Client: What surface does the binder cover? The target is a DUF4375 domain-containing protein from Alicyclobacillus sp. SO9, and the design is an 80-residue minibinder.

Target sequence: MDYEKNIKEWFKNHQAHLTSYSDRLAILDWSQPGTNTYRCRYVFDGNMMYISGDIGTAVFWLTWKGNVHSFDDINIGYFHEKMDAFSNDRWSFNERSVVSSLRNWLKDMKEDGTEYDHEEMRALFQEARSCSQQWEWREVIQSPQAFISELNPDYWEWMYDCGNDYPLRVRGYLIGLQMASEQIREQTDRERRQPGA

Starting binder: MLKLGEYDLRVGSVVELIDAKGNKMIIEVREDSVIVTQYLRLNSGNYMPVDEPREKVLPNDTPERLERMAELRTVRLLKR

Predicted starting complex, target first:
């Protein structure tokens, strides 16, 4: 899925309204007039940012003073790391990420000359592709797995968290901030070109 | 015959699973697979898809896996 394209579609008619109360307190309302669908409210409170609205609730401990423009160059990994609380599971699951991790493991084994049972490996990939949730994958690897443990005795250390992906809501929060920042910059530039209008 | 909760499912059956937070999963039964579509519930009551519908090949433990998916969820038959 192209997350950025789909999230931009959620927000295509959204308008940014920023109200500043001090250099340490501002509120950004990111919404489409006439509906609460996909509405996001961001509160910049010193080193903290709070999010509420249609896409859930989150608290970010930024460790620096943020504003509406602070996220233009922030990647999803850093953004997610700063999230201190969230109304939903901190991680979502993506079976494609499990398969990717298994493929990297196979590549390492080929480079090391490690032999393995191809039917057992094919079955493992099929199990990974069949998972829709993290607990399903963890059930696959919780069973005694002589095949896996003989190939990698420490497999639990890395396989347990295979499939972790950034929640769609959190990707939405970040892209929403970036779109709102762009709108506010564009509005400021337009007002500068037409002084006194 | 594939069972989910109290329902006997056949090829073409569509079921809805709603978790405690109101997020839902739609499962459409195919001959040797299922199509899974996951949605997040928005506070407005609307739903947004998490990803495109995904075809999952049925593993040997599919009945047990589906039963665990239905655990602590509301199951509703949308199409028999």
């Amino acid at each position: 899925m192209d997350y950025e394209k789909n999230i931009k579609e959620w927000f295509k008619n959204h308008q940014a309204h920023l109200t500043s109360y001090s250099d340490r307190l501002a509120i950004l309302d990111w919404s489409q007039p006439g509906t609460n669908t996909y509405r996001c409210r961001y509160v910049f409170d010193g080193n903290m940012m709070y999010i509420s609205g249609d896409i859930g609730t989150a608290v970010f401990w930024l460790t620096w003073k943020g504003n509406v423009h602070s996220f233009d160059d922030i990647n999803i990994g850093y953004f997610h790391e700063k999230m201190d609380a969230f109304s939903n599971d901190r991680w979502s699951f993506n079976e494609r990420s499990v398969v990717s991790s298994l493929r990297n493991w196979l590549k390492d084994m080929k480079e090391d000359g490690t032999e393995y049972d191809h039917e057992e490996m094919r079955a493992l990939f099929q199990e990974a592709r069949s998972c829709s949730q993290q607990w399903e994958w963890r059930e696959v690897i919780q069973s005694p797995q002589a095949f896996i443990s003989e190939l990698n005795p420490d497999y639990w250390e890395w396989m347990y968290d295979c499939g972790n992906d950034y929640p769609l809501r959190v990707r939405g929060y970040l892209i929403g901030l970036q779109m709102a920042s762009e709108q506010i910059r564009e509005q400021t530039d337009r007002e500068r070109r037409q002084p006194g209008a | 015959m594939l069972k989910l909760g109290e329902y006997d499912l056949r090829v073409g059956s569509v079921v809805e699973l709603i978790d405690a937070k109101g997020n839902k999963m739609i499962i459409e039964v195919r001959e040797d697979s299922v199509i899974v579509t996951q949605y997040l519930r928005l506070n407005s009551g609307n739903y947004m898809p998490v990803d495109e519908p995904r075809e999952k090949v049925l593993p040997n433990d599919t009945p047990e896996r589906l039963e665990r998916m239905a655990e602590l969820r509301t199951v509703r038959l949308l199409k028999r």

Consultant: It covers a stretch of helices and loops. The binder's strands and loops reach the target's Tyr38, Asp54, Glu95 and Arg169, while its helix lies by Glu127, Trp135, Glu136 and Glu139. All structures and binding effects here are computed estimates, not measurements. Each round is compared with the parent sequence, the best design so far.

Client: What does Arg65Glu do in the binder's helix?

Consultant: Predicted affinity falls. Arg65 forms a salt bridge with the target's Glu127 and rests against Glu136, whereas glutamate finds no lasting partner. A negative charge is probably unwelcome between these acids. The parent sequence stays.

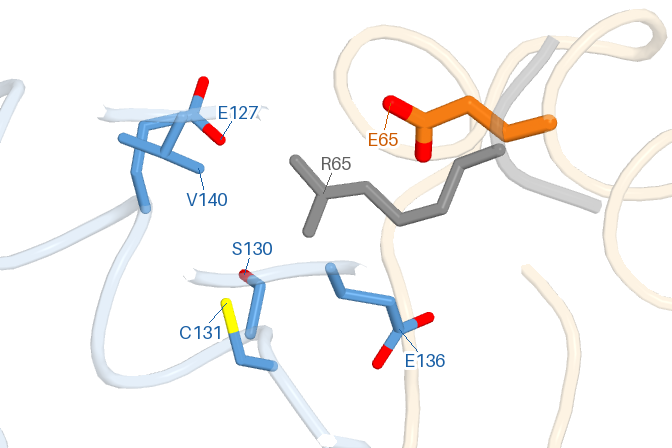
Arg65Glu near the target's Glu127 and Glu136, with the old side chain gray, the new one orange and target residues blue. Dashes in these pictures mark polar contacts in a single prediction; a bond that most other predictions lack is treated as absent in the text.

Client: And Val57Ala+Asp61Gly, both in a binder loop?

Consultant: Predicted affinity is essentially unchanged, so neither is kept. Val57 grazes the target's Gln126 and Ser130, and alanine grazes only Ser130. Glycine removes a negative charge near the target's Glu127, which might be expected to help, but the pair shows no net benefit.

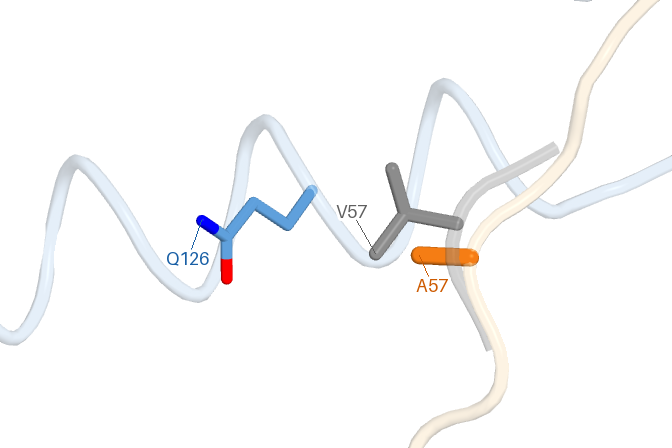
Val57Ala beside the target's Gln126.

Client: How does Arg65Phe+Arg68Lys fare in the helix?

Consultant: It underperforms in silico and is dropped. Lys68 preserves arginine's contact with the target's Trp135 and its salt bridge to Glu139. Phe65 loses the bridge to Glu127 and only brushes Glu136. That makes position 65 the likelier cause, though the substitutions come together.

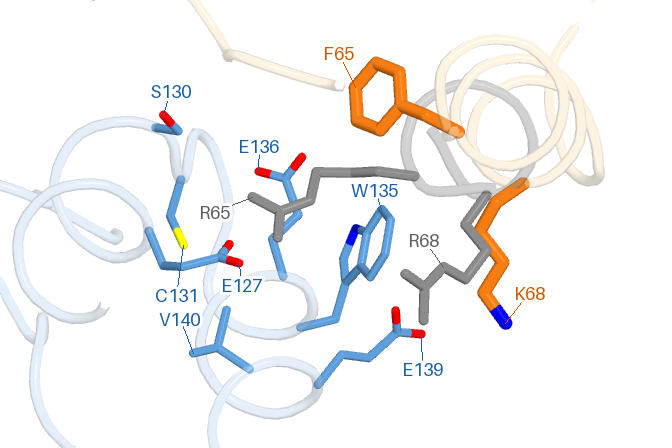
Arg65Phe+Arg68Lys among the target's Glu127, Trp135, Glu136 and Glu139.

Client: What about Ile27Met+Val57Ala, in a strand and a loop?

Consultant: This pair is predicted to stabilize the complex and becomes the parent sequence. Ala57 settles against the target's Gln126, Arg129 and Ser130, with a backbone-to-backbone hydrogen bond to Arg129. The binder's Asn60 also gains a backbone hydrogen bond to Glu127.

A smaller side chain may let the loop approach more closely. Yet Val57Ala brings no gain alongside Asp61Gly, and position 27 has no consistent target contact before or after, so neither substitution can take sole credit.

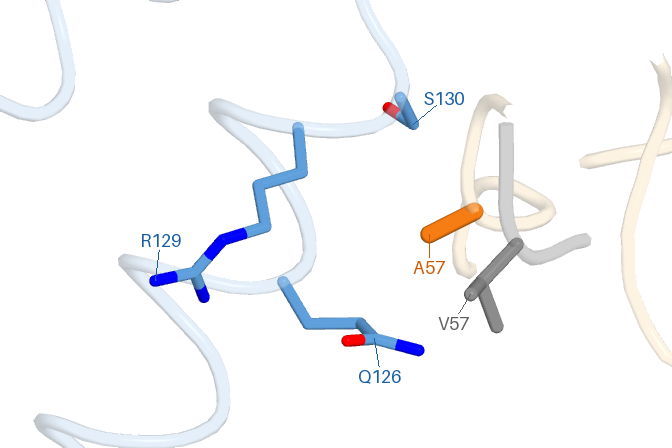
Val57Ala with the target's Gln126, Arg129 and Ser130.

Client: What comes of Asn43His+Asp51Ile, in separate loops?

Consultant: Predicted affinity falls sharply, and the pair is discarded. His43 keeps asparagine's hydrogen bonds to the target's Gly53 and Asp54, while Ile51 has less contact with the target's Met1 than aspartate does. Elsewhere, the binder's Leu40 loses Leu168, and its Arg41 loses a backbone hydrogen bond to Arg169. The neighboring strand may shift, but the local changes hardly explain so large a drop.

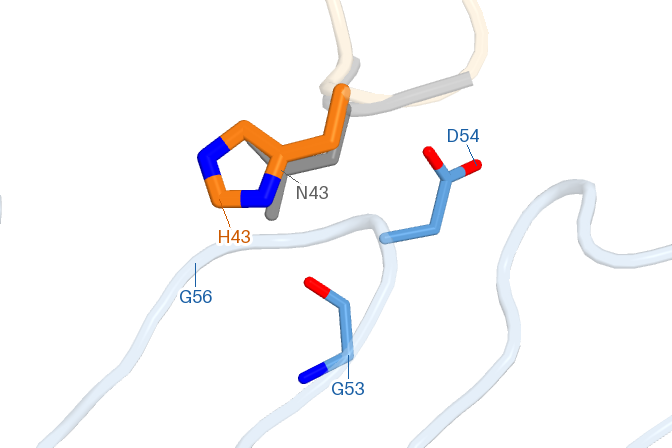
Asn43His by the target's Gly53, Asp54 and Gly56.

Client: How about Lys21His+Asn23Tyr, in a loop and the adjoining strand?

Consultant: The design underperforms in silico and is set aside. In the parent sequence, Lys21 hydrogen-bonds to the backbone of the target's Ser87, and Asn23 to Arg169. Neither replacement holds a target contact. The rings may be unable to place their polar groups as the original side chains do.

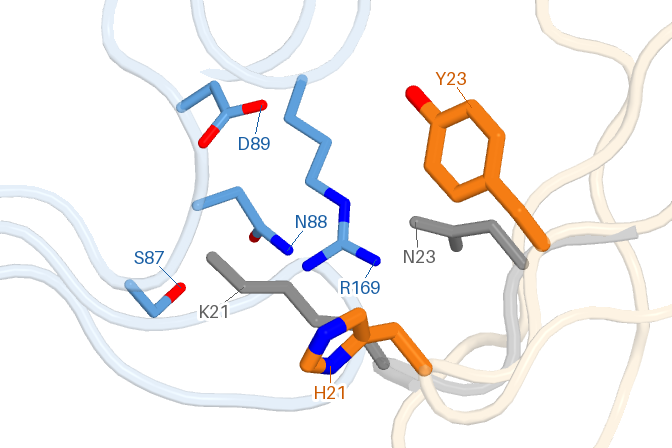
Lys21His+Asn23Tyr near the target's Ser87, Asp89 and Arg169.

Client: What happens with Gln38Glu+Arg68Val, in a strand and the helix?

Consultant: They are predicted to destabilize the complex and are not kept. The binder's Gln38 only skims the target's Ser132, and glutamate loses even that. Val68 still meets Trp135 but cannot form a salt bridge with Glu139. Both substitutions make the binder more negative near an acidic surface, so either could contribute.

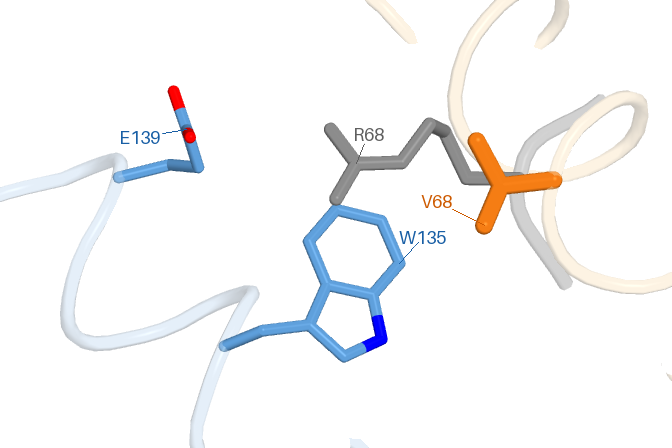
Arg68Val facing the target's Trp135 and Glu139.

Client: And Met48Leu+Arg65Ser, also in a strand and the helix?

Consultant: Predicted affinity drops, so the parent sequence stands. Leu48 touches the same hydrophobic target residues as methionine: Trp10, Tyr38 and Leu168. Arg65 by now bridges to both Glu127 and Glu136, hydrogen-bonds to Ser130 and leans on Trp135. Short, neutral serine keeps none of this, which is the more plausible source of the loss.

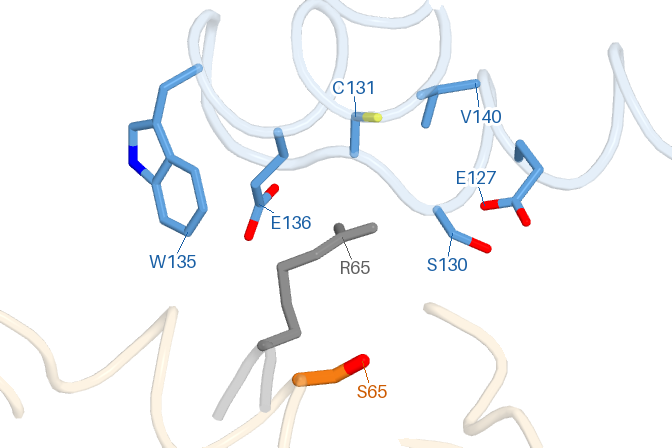
Arg65Ser amid the target's Glu127, Ser130, Trp135 and Glu136.

Client: What does Arg65Tyr do by itself?

Consultant: It underperforms in silico and is rejected. Tyrosine retains contact with the target's Trp135 but gives up the salt bridges and the hydrogen bond to Ser130. Taken with glutamate, phenylalanine and serine, this suggests the site wants a long, positively charged side chain, and that bulk alone is insufficient.

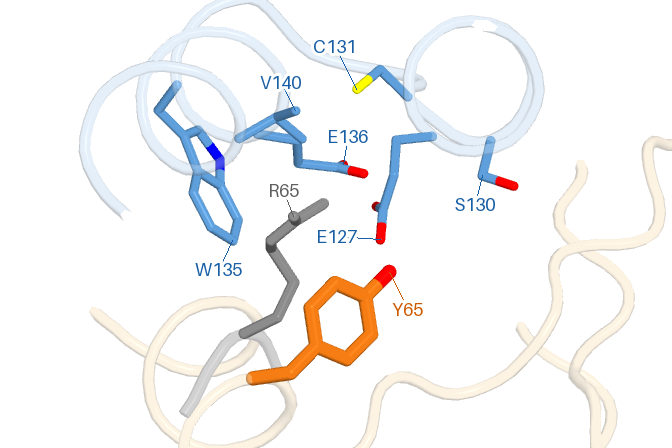
Arg65Tyr with the target's Glu127, Ser130, Trp135 and Glu136.

Client: What about Lys21Arg in the loop?

Consultant: Predicted affinity holds level, and lysine stays. Arginine keeps the hydrogen bond to the backbone of the target's Ser87, and adds contact with Asn88 and a salt bridge to Asp89. These additions bring no clear gain, perhaps because water competes for such polar partners.

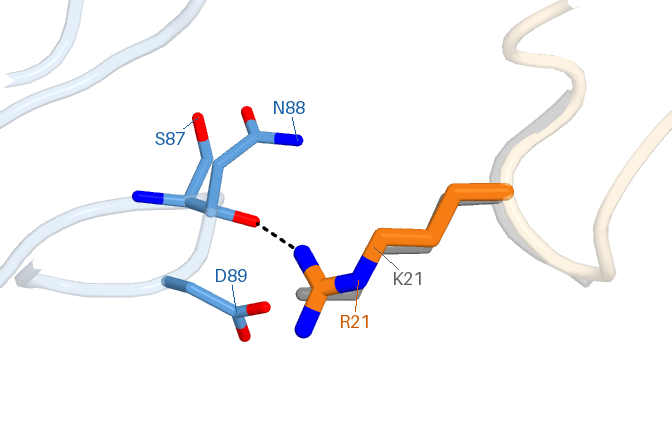
Lys21Arg alongside the target's Ser87, Asn88 and Asp89.

Client: And Pro59Ala, in the loop leading to the helix?

Consultant: That substitution is predicted to destabilize the complex, so proline remains. Pro59 sits against the target's Ser130, and alanine loses this contact. The binder's Ala57 also parts from Arg129, and its Lys56 from Glu95. Proline restricts the backbone, so it may hold this whole stretch in a shape that fits.

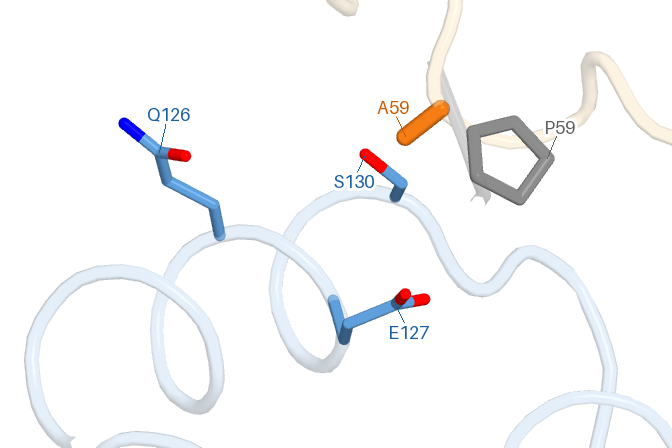
Pro59Ala near the target's Gln126, Glu127 and Ser130.

Client: How does Asn43Leu+Lys56Arg do, in a loop and a strand?

Consultant: It underperforms in silico and is not carried forward. Leu43 keeps the backbone bonds to the target's Asp54, but its nonpolar side chain cannot hydrogen-bond to Gly53. Arg56 preserves the salt bridge with Glu95 while trading lysine's hydrogen bond to the Cys131 backbone for one to Ser132. Either change could be responsible.

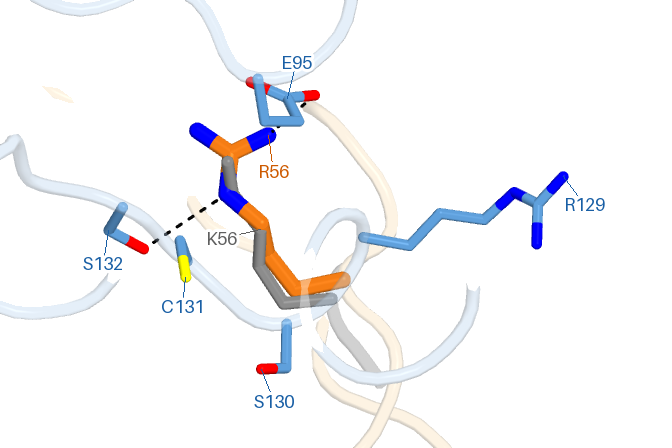
Lys56Arg among the target's Glu95, Cys131 and Ser132.

Client: What is the effect of Arg73His, in the loop after the helix?

Consultant: Predicted affinity rises, and this becomes the parent sequence. Both side chains hydrogen-bond to the target's Gln133, so that contact does not explain the gain. Elsewhere, the binder's Leu72 now meets Trp135, and its Gln38 and Arg65 hydrogen-bond to the backbones of Ser132 and Ser130, respectively, although Lys21 loses Ser87. The more compact histidine may let the helix seat better.

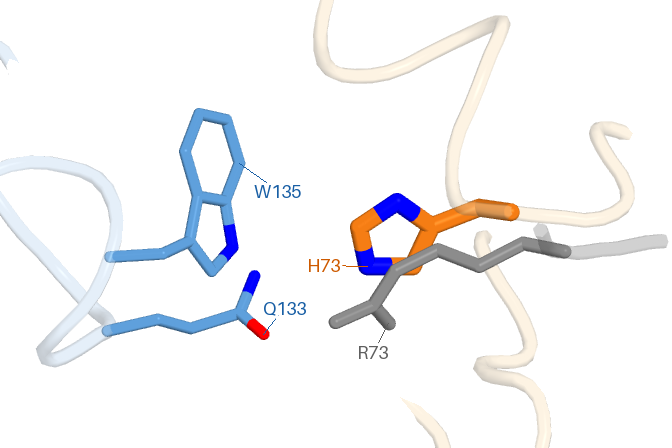
Arg73His beside the target's Gln133 and Trp135.

Client: What about Asn43Gln+Pro59Tyr, in separate loops?

Consultant: They are predicted to destabilize the complex severely and are discarded. Gln43, longer than asparagine, keeps the bonds to the target's Asp54 but loses the one to Gly53. Tyr59 gives up Ser130 and only brushes Gln126 and Glu127. The binder's Lys56 again loses its bridge to Glu95. This fits a shaping role for proline, though the damage cannot be divided between the two substitutions.

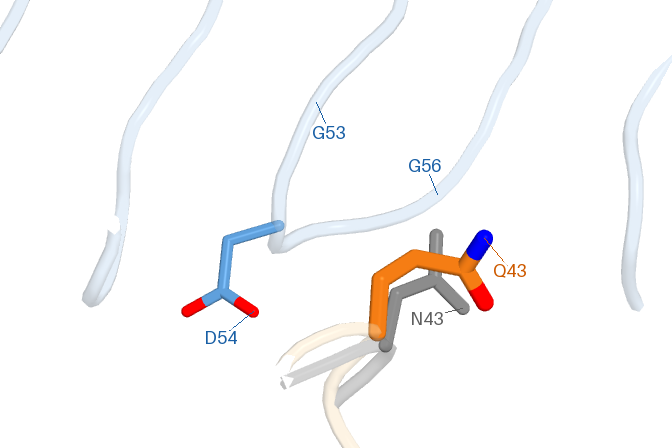
Asn43Gln next to the target's Gly53, Asp54 and Gly56.

Client: And Leu40Ala+Arg41Lys, neighbors on a strand?

Consultant: The pair performs much like the parent sequence in silico and is not adopted. Leu40 lies against the target's Leu168 and Arg169, while alanine just reaches Arg169, so that packing appears dispensable here. Position 41 hydrogen-bonds to Arg169 through its backbone, which lysine supplies equally well.

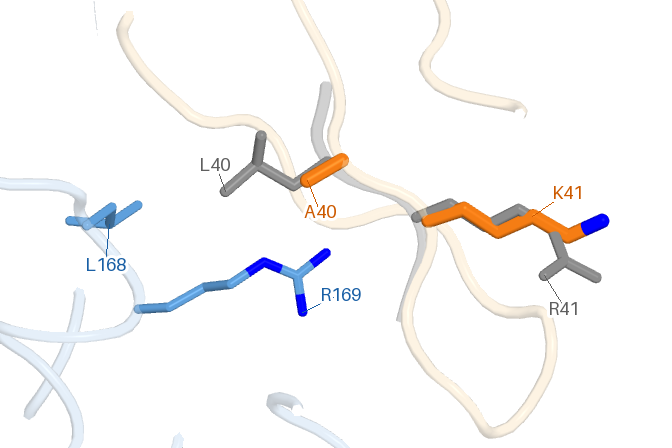
Leu40Ala+Arg41Lys by the target's Leu168 and Arg169.

Client: What does Ser44Gly do in the loop?

Consultant: It leaves predicted affinity about where it is, and serine stays. Glycine loses the side-chain hydrogen bond to the target's Asp54 but retains the backbone one. The hydroxyl therefore seems to add little.

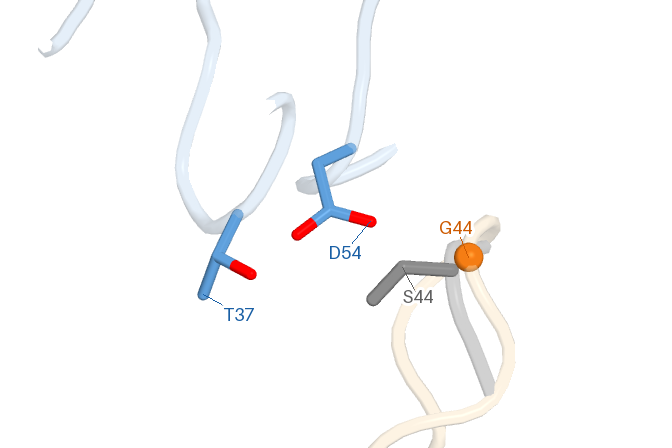
Ser44Gly near the target's Thr37 and Asp54.

Client: Which design is best overall?

Consultant: The one carrying Ile27Met+Val57Ala+Arg73His. It outperforms the starting binder in silico by a wide margin, and its interface is modelled with confidence.

Final binder: MLKLGEYDLRVGSVVELIDAKGNKMIMEVREDSVIVTQYLRLNSGNYMPVDEPREKALPNDTPERLERMAELHTVRLLKR

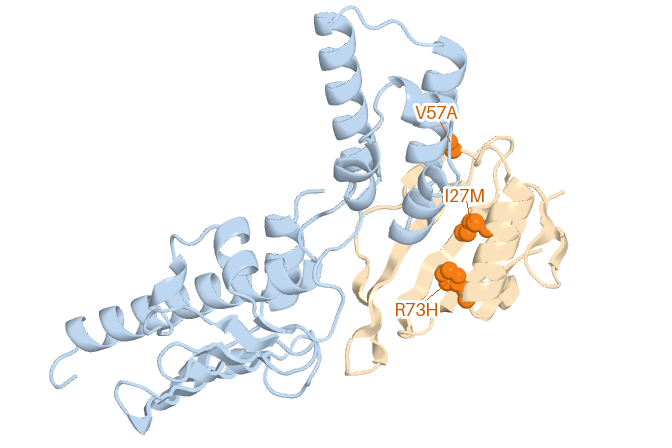
The whole final complex, with the target pale blue, the binder pale orange and the changed side chains as orange spheres.

Client: So what does this target want from a binder?

Consultant: The predictions most clearly favor arginine at binder position 65, between the target's Glu127 and Glu136, and proline at 59, against Ser130. They also favor compact histidine at 73 by Gln133 and, together with Met27, a small alanine at 57 by Arg129. A positive side chain at 68 suits Glu139 and Trp135, and Lys56 suits Glu95, though that evidence comes from paired substitutions.

On the binder's other flank, the models place hydrophobic Leu42 and Met48 against the target's Tyr38, with Asn43 bonding to Gly53 and Asp54. Every design replacing Asn43 underperforms in silico, always with a second substitution, so keeping it is prudent. Positions 40, 41 and 44 appear more tolerant.

The predictions argue against acidic or neutral replacements at 65, removing Pro59, and placing rings at both 21 and 23. An extra contact, as with Arg21, does not necessarily raise predicted affinity.